User: The target is a TfoX/Sxy family protein from Rhodobacterales.

Target sequence: MFGGLAIYADGNIFALLMGSGNLMLKAKGDLAQALQDEGCTQFTYNTKSKIPTAMPYWTLPDAAMDDHELACGWARGSLRQNS

Starting nanobody, numbered sequentially: QVQLVESGGGPVEAGGSLRLSCAASGRTSSILAMAWFRQAPGKEREFLSVLILRYGIASIADSVKGRFTMSRDPAKITVYLQMNGLKPEDTAVYYCAADTGDEEGNSENPGVYGDWGQGTQVTVSS

Structure prediction before any mutation:
């Protein structure tokens, strides 16, 4: 329940488009590490236990906002990983 | 308060190509994503593609992957559906839809899109 659009490819979610217009890319393993190395932030939320729960969704690098080829490159990585 | 107008449909021979356009007007700054659907007579609307306007990222349905490509105009809120290798089973009314962030759900579900065009007919003859 993130107030946005779950973006599907091949029957699987690969991204969340938030109502704000911000995109969160689904990533795990090497892809998540690559996003972390670029300074991207992993989405977390608090449960009733007050322990933050990390979700497999990450911001894109800032450069992707001005470079659609770069943004699409990261998206293709998620598509390969989650298909 | 967003208006969508599809164009570019019409008759085409099997194996041919068409490029559909969808021009948005009104409060276009509120549009987050635009999508293409189609509907053949007696069938449910079928998801074809969605494009995220801010990033240019697109997803395409498996049924048309390799033949159809979605893109956008860099200067205006207009999206395109390039359709190659057309087949008689591609005959349908093609609809453009827009998401402005008002609904939650699956991008392949027509119910998450709040604004729709009137559609453009594509007829593929054998």
């Amino acid at each position: 329940m993130f107030g946005g659009l779950a973006i599907y490819a091949d029957g699987n979610i690969f991204a969340l488009l938030m109502g704000s217009g911000n995109l969160m890319l689904k990533a795990k393993g090497d892809l998540a590490q690559a996003l972390q190395d670029e300074g991207c932030t992993q989405f977390t939320y608090n449960t009733k236990s007050k322990i933050p729960t990390a979700m497999p969704y990450w911001t894109l690098p800032d450069a992707a906002m001005d470079d659609h080829e770069l943004a699409c490159g990261w998206a293709r990585g998620s598509l390969r990983q989650n298909s | 308060q967003v208006q969508l107008v599809e164009s570019g449909g019409g008759p085409v021979e099997a194996g041919g190509s068409l490029r559909l356009s969808c021009a948005a007007s009104g409060r276009t700054s509120s549009i987050l994503a635009m999508a293409w659907f189609r509907q053949a007579p007696g069938k449910e609307r079928e998801f074809l593609s969605v494009l995220i306007l801010r990033y240019g990222i697109a997803s395409i349905a498996d049924s048309v992957k390799g033949r159809f490509t979605m893109s956008r105009d860099p200067a205006k809120i207009t999206v395109y559906l390039q359709m190659n290798g057309l087949k008689p089973e591609d005959t349908a009314v093609y609809y453009c839809a827009a998401d402005t962030g008002d609904e939650e759900g699956n991008s392949e579900n027509p119910g998450v899109y709040g604004d729709w065009g009137q559609g453009t007919q594509v007829t593929v003859s054998s």

Reply: All structures and binding outcomes here are computed predictions, and none has been measured in an assay.

User: What do the nanobody substitutions A33->V and G101->Q do? A33 grazes target L5 and L17, and G101 grazes target G19.

Reply: Predicted affinity falls sharply, and no reliable pose emerges. These sites may lack room for larger side chains. The starting design remains the parent, the best so far, on which each variant is built.

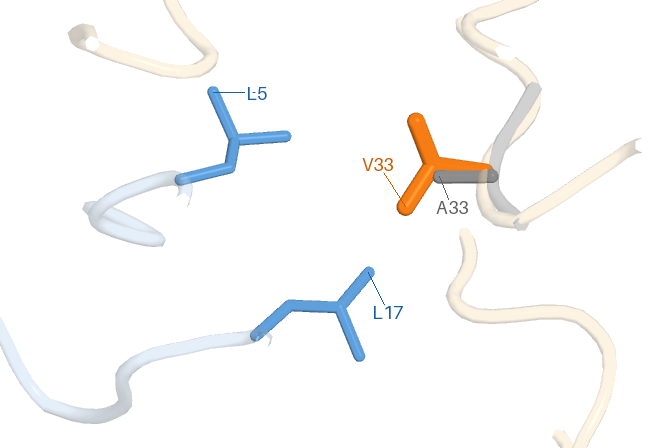
A33->V beside target L5 and L17, with the old side chain gray, the new one orange and target residues blue. In every panel, a dashed line is a polar contact in that particular model; some don't hold up in repeat predictions, and the text doesn't count them.

User: What about I57->N with S107->V? I57 rests on target F14, A71, C72 and A75, while S107 touches target L5 and I7 and hydrogen-bonds to the A6 and Y8 backbone.

Reply: This is expected to be a much weaker binder, with no trustworthy pose. Asparagine brings polarity to a hydrophobic patch, and valine lacks serine's hydroxyl. Either could be responsible.

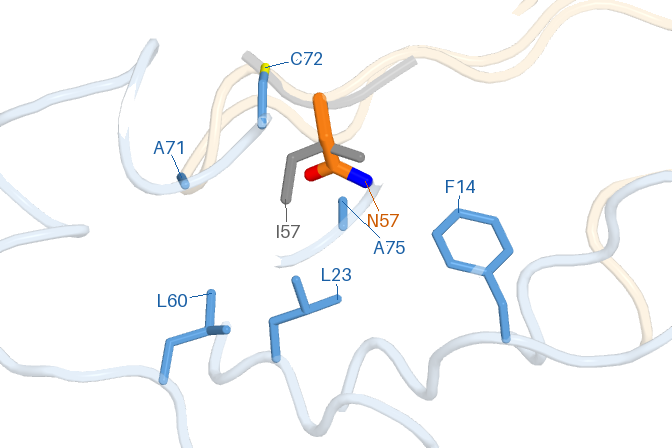
I57->N overlaid on the parent's pose, near target F14, A71, C72 and A75.

User: And D99->G with G105->M? D99 touches target L5, and G105 makes backbone hydrogen bonds with target G4 and A6.

Reply: The pair is computed to be highly unfavorable, leaving the pose uncertain. Pairing so closely with the target strand may require glycine at 105, though glycine at 99 could also loosen CDR3.

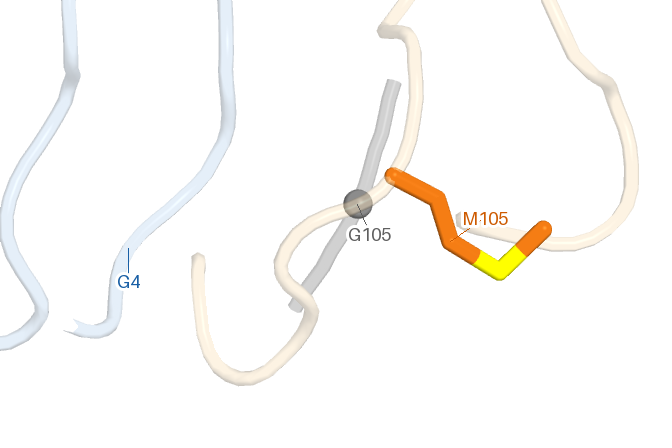
G105->M beside target G4.

User: S59 touches target F14 and hydrogen-bonds to the Y8 backbone, and N106 lies against target Y8. How do S59->F and N106->S fare?

Reply: Predicted affinity holds about level, so the parent stays. F59 reaches target I7, F14 and L79, and S106 still meets target Y8. The added packing may be offset by lost hydrogen bonds, including serine's at 59.

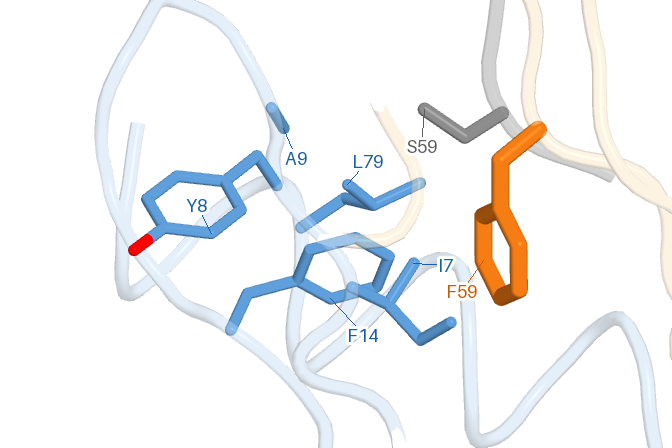
S59->F among target I7, Y8, F14 and L79.

User: What of S29->E with Y55->F? S29 has no lasting contact, while Y55 sits against target L23, L60, A64, M65 and A71.

Reply: The modelled interface deteriorates badly, with no dependable pose. Position 55 may want a polar group, but the parent's contacts don't establish that, and the new charge at 29 could matter.

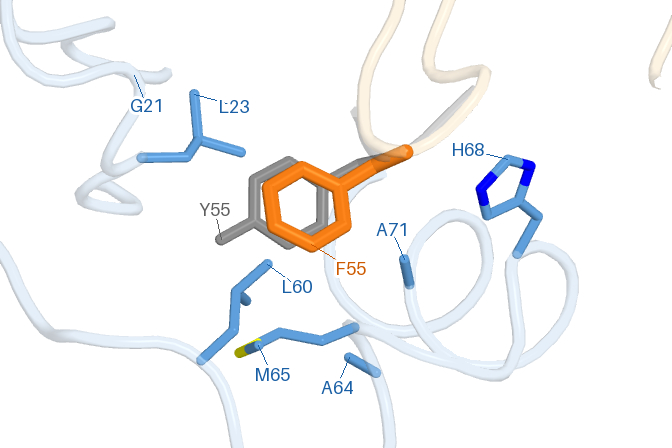
Y55->F overlaid on the parent's pose, near target L23, L60 and M65.

User: Suppose I57->K, at the target F14 patch, comes with E108->Y, where glutamate lies against target Y8?

Reply: That is predicted to diminish binding greatly, and the pose becomes unreliable. Both polar replacements of I57 accompany steep losses, suggesting a need for a hydrophobic side chain, though neither comes alone.

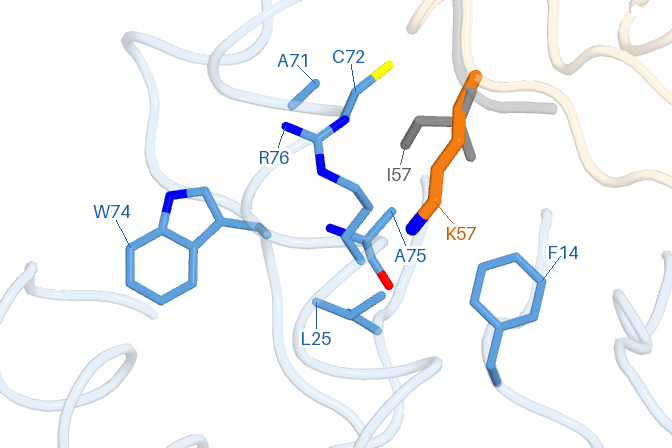
I57->K overlaid on the parent's pose, near target F14, C72 and A75.

User: How about L53->T and Y55->W? L53 only brushes target H68, and Y55 occupies the site by target L23 and M65.

Reply: The pair is computed to be roughly neutral and isn't kept. T53 makes no lasting contact, while W55 retains most of the packing and hydrogen-bonds to the target A64 and M65 backbone. Binder R54 trades hydrogen bonds with target G21 and N22 for a salt bridge with D66, so gains and losses may cancel.

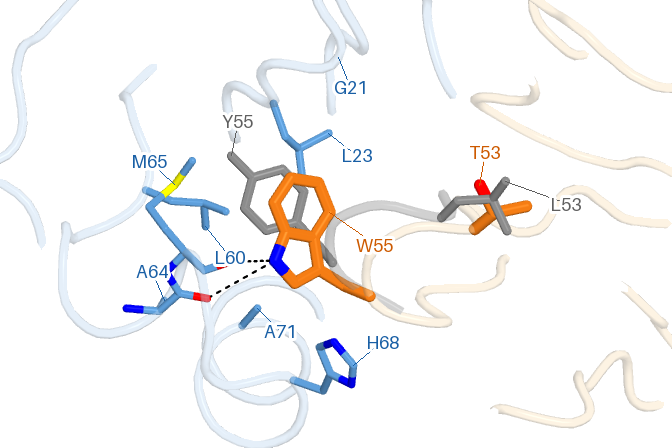
Y55->W and L53->T near target L23, A64, M65 and H68.

User: And L53->I with N106->K, at the residues next to target H68 and Y8?

Reply: Predicted affinity hardly moves, and the parent stands. I53 still brushes target H68 and K106 lies against Y8, while a few contacts elsewhere lapse. Both positions appear to allow some variation.

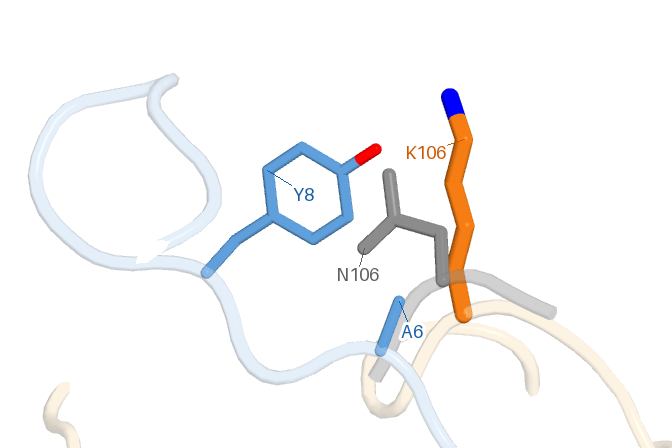
N106->K beside target A6 and Y8.

User: What happens with D99->W and E108->L? The old acidic residues touch target L5 and Y8, respectively.

Reply: The modelled interface improves, making this variant the parent. W99 spreads over target G4, L5, L17 and M18, and L108 keeps the Y8 contact. A broad ring plausibly suits this hydrophobic surface better than a carboxylate, even though binder R54 loses two hydrogen bonds.

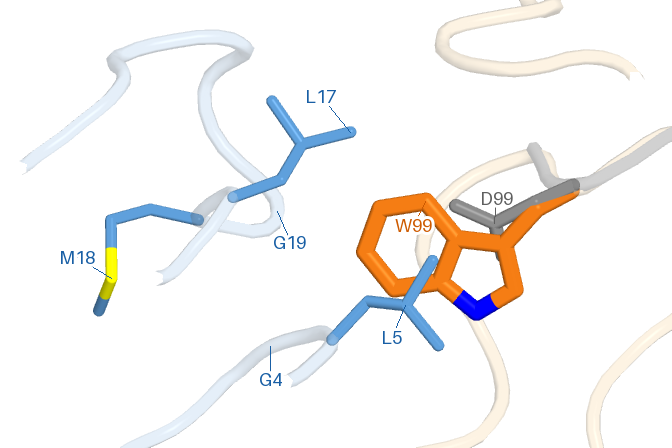
D99->W among target G4, L5, L17 and M18.

User: L32 touches target G19 and G21, and S107 hydrogen-bonds to the target strand at A6 and Y8. What do L32->E and S107->L give?

Reply: The variant is expected to be a far weaker binder and has no credible pose. Leucine may crowd the strand where serine fits, or glutamate may be poorly accommodated at 32.

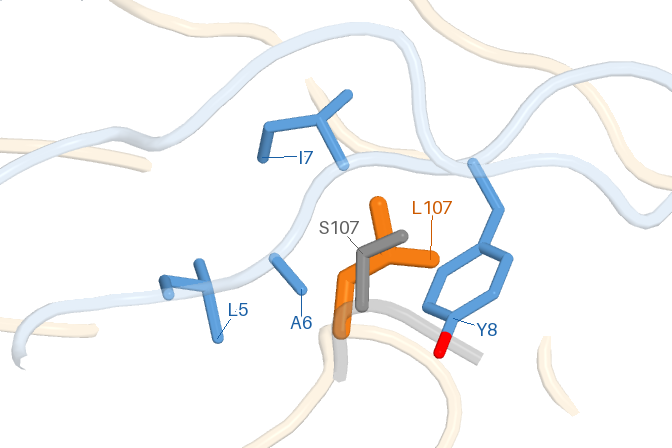
S107->L beside target L5, A6, I7 and Y8.

User: What if N106->S is paired with L108->E? Both old residues touch target Y8.

Reply: Predicted affinity is essentially unchanged, so the parent is retained. Both new residues still touch target Y8. Since glutamate returns to 108 without evident cost, W99 probably supplies most of the earlier gain.

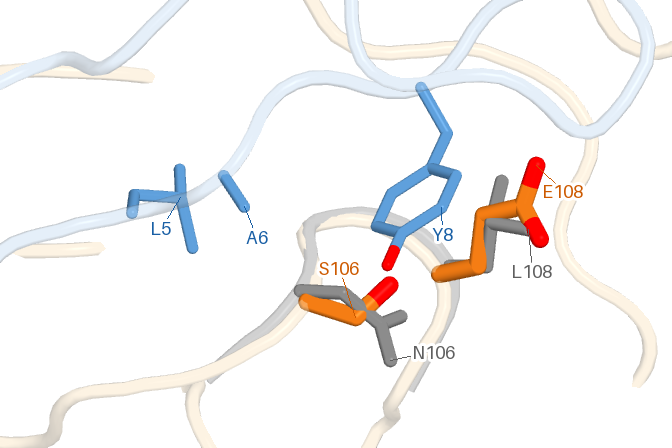
N106->S and L108->E near target L5, A6 and Y8.

User: And L32->H with Y55->Q? L32 meets target G19 and G21, while Y55 touches target L23, L60 and M65 and has a backbone hydrogen bond to H68.

Reply: Together they are predicted to boost binding, and both carry forward. H32 contacts target L17, S20 and G21 and hydrogen-bonds to the G19 backbone. Q55 touches target L23, L60 and A71, keeps the H68 bond and adds one to the M65 backbone. Binder R54 also gains a salt bridge with target D66. Satisfying backbone polar groups likely helps, though the credit can't be divided.

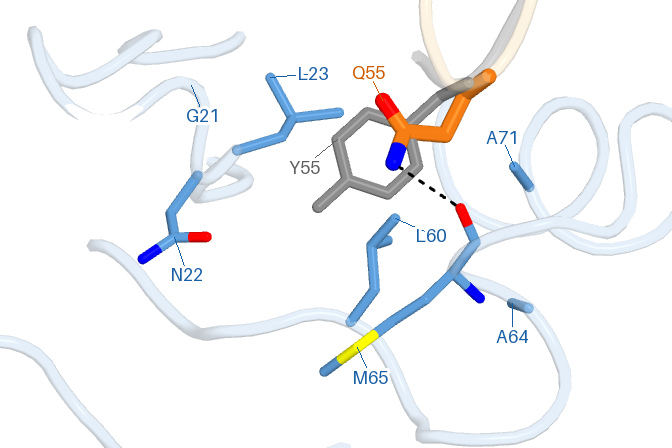
Y55->Q among target L23, L60, M65 and A71.

User: What about S59->K and W99->R? S59 hydrogen-bonds to the target Y8 backbone, and W99 covers target G4, L5, L17 and M18.

Reply: Predicted affinity falls steeply, with no convincing pose. Arginine probably replaces tryptophan's hydrophobic cover poorly, and lysine puts another charge near nonpolar target residues.

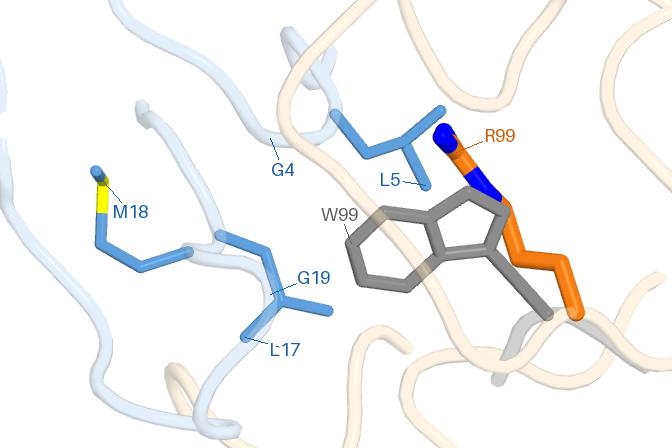
W99->R overlaid on the parent's pose, near target L5, L17 and M18.

User: How does N106->S do with S107->F? N106 touches target Y8, and S107 bonds to the strand at target A6 and Y8.

Reply: The combination is computed to be strongly unfavorable, and its pose is unresolved. S106 is tolerated in earlier variants, so suspicion falls on F107. Valine, leucine and phenylalanine there all accompany large losses, suggesting that serine's small size or hydroxyl matters.

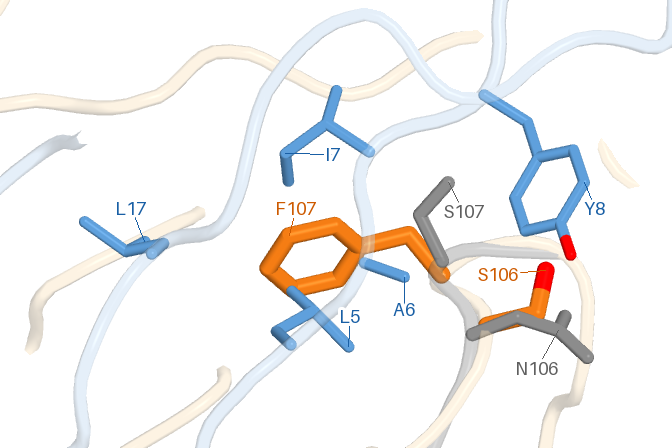
S107->F and N106->S overlaid on the parent's pose, along target L5 to Y8.

User: E104 touches target G3, and L108 touches target Y8. What comes of E104->P and L108->F?

Reply: Predicted affinity rises, and this becomes the parent. P104 contacts target G3 and G4, and F108 lies against Y8. Binder N106 gains a hydrogen bond to target Y8 and binder V50 reaches I7, while binder S107 loses its I7 contact and Y8 bond. Proline may stiffen CDR3, and phenylalanine may suit the neighboring aromatic ring.

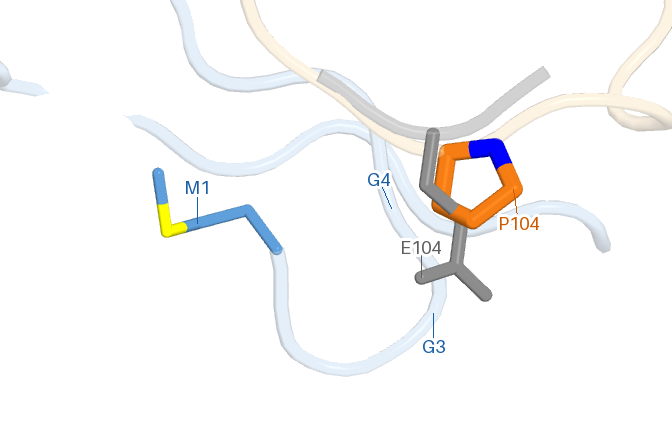
E104->P beside target M1, G3 and G4.

User: And R54->K with N106->F? R54 has the salt bridge to target D66, and N106 touches and hydrogen-bonds to target Y8.

Reply: The modelled interface deteriorates severely, leaving no reliable pose. Phenylalanine cannot make asparagine's side-chain hydrogen bonds, and the shorter lysine may miss target D66.

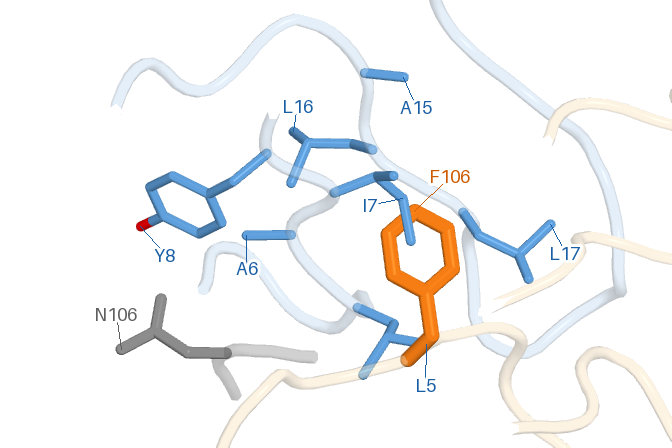
N106->F overlaid on the parent's pose, near target A6, I7 and Y8.

User: What about R54->Y with Q55->N? R54 pairs with target D66, and Q55 touches target L23, L60 and A71 and bonds to M65 and H68.

Reply: This is expected to be a much weaker binder. Y54 rests on target L23 without the salt bridge, and N55 only skims target L23, H68, A71 and C72. Asparagine seems too short to replace glutamine, although the lost charge could matter as much.

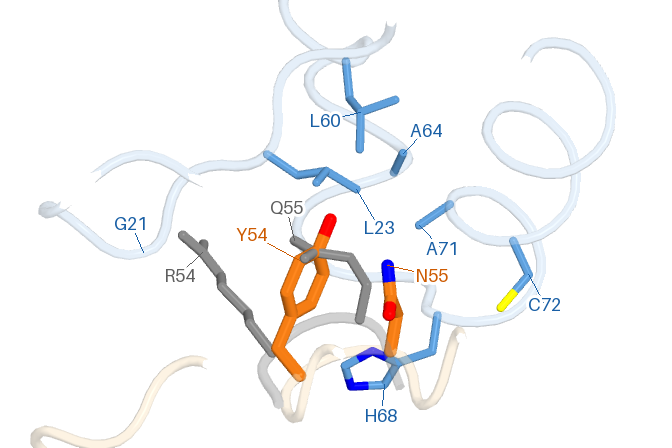
Q55->N and R54->Y near target L23, H68, A71 and C72.

User: How does R54->K fare with F108->S? The old residues engage target D66 and Y8, respectively.

Reply: They are predicted to diminish binding substantially. K54 merely grazes target M65, and S108 has no lasting contact. Hydrogen bonds from binder Q55 to target M65 and binder N106 to target Y8 also disappear. Positive charge alone seems insufficient at 54, and serine leaves target Y8 less covered.

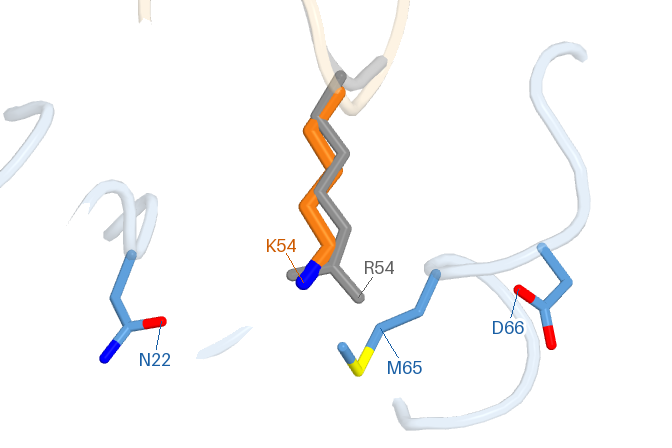
R54->K near target N22, M65 and D66.

User: And Q55->Y with N106->S? Q55 hydrogen-bonds to the target M65 backbone, and N106 to target Y8.

Reply: Predicted affinity falls a long way, so neither is kept. Y55 packs against target L23, L60, A64, M65 and A71, and S106 touches Y8, but both of those hydrogen bonds vanish, as does binder R54's salt bridge. Earlier designs tolerate each residue, so this parent may depend more on those polar contacts.

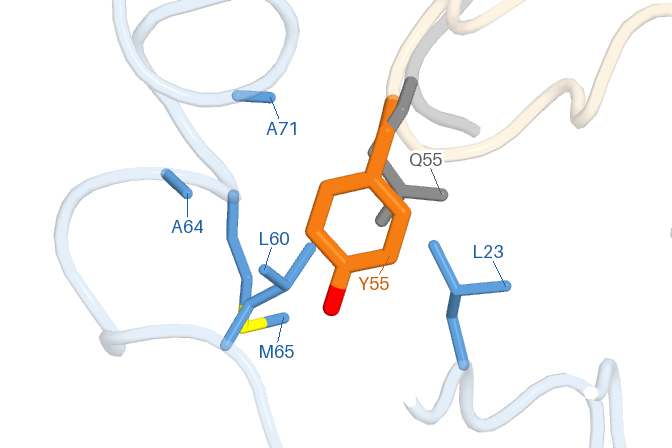
Q55->Y among target L23, L60, A64, M65 and A71.

User: Which design is best overall?

Reply: The parent carrying L32->H, Y55->Q, D99->W, E104->P and E108->F relative to the start. It is expected to be a far stronger binder, and its modelled pose is confident.

Its sequence: QVQLVESGGGPVEAGGSLRLSCAASGRTSSIHAMAWFRQAPGKEREFLSVLILRQGIASIADSVKGRFTMSRDPAKITVYLQMNGLKPEDTAVYYCAAWTGDEPGNSFNPGVYGDWGQGTQVTVSS

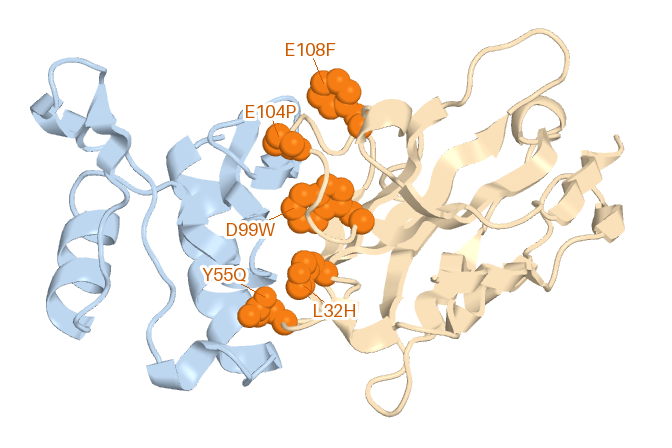
The final complex, with the target pale blue, the binder pale orange and side chains differing from the start as orange spheres.

User: What does this target want from a binder?

Reply: The predictions favor a CDR3 that pairs with the target strand at G4 and A6 through binder G105 and S107. Around these, they favor a broad aromatic at 99 over target L5, L17 and M18, proline at 104, and N106 with F108 against target Y8. In CDR2, they favor hydrophobic I57 on target F14, A71 and A75, arginine at 54 reaching target D66, and glutamine at 55 bonding to the target M65 backbone. In CDR1, histidine at 32 offers a similar bond to target G19.

They disfavor bulk at binder 105 or 107, polar residues at 57, glycine or arginine at 99, and giving up the polar contacts at 54, 55 and 106. Because every variant pairs two substitutions, these individual preferences remain inferences.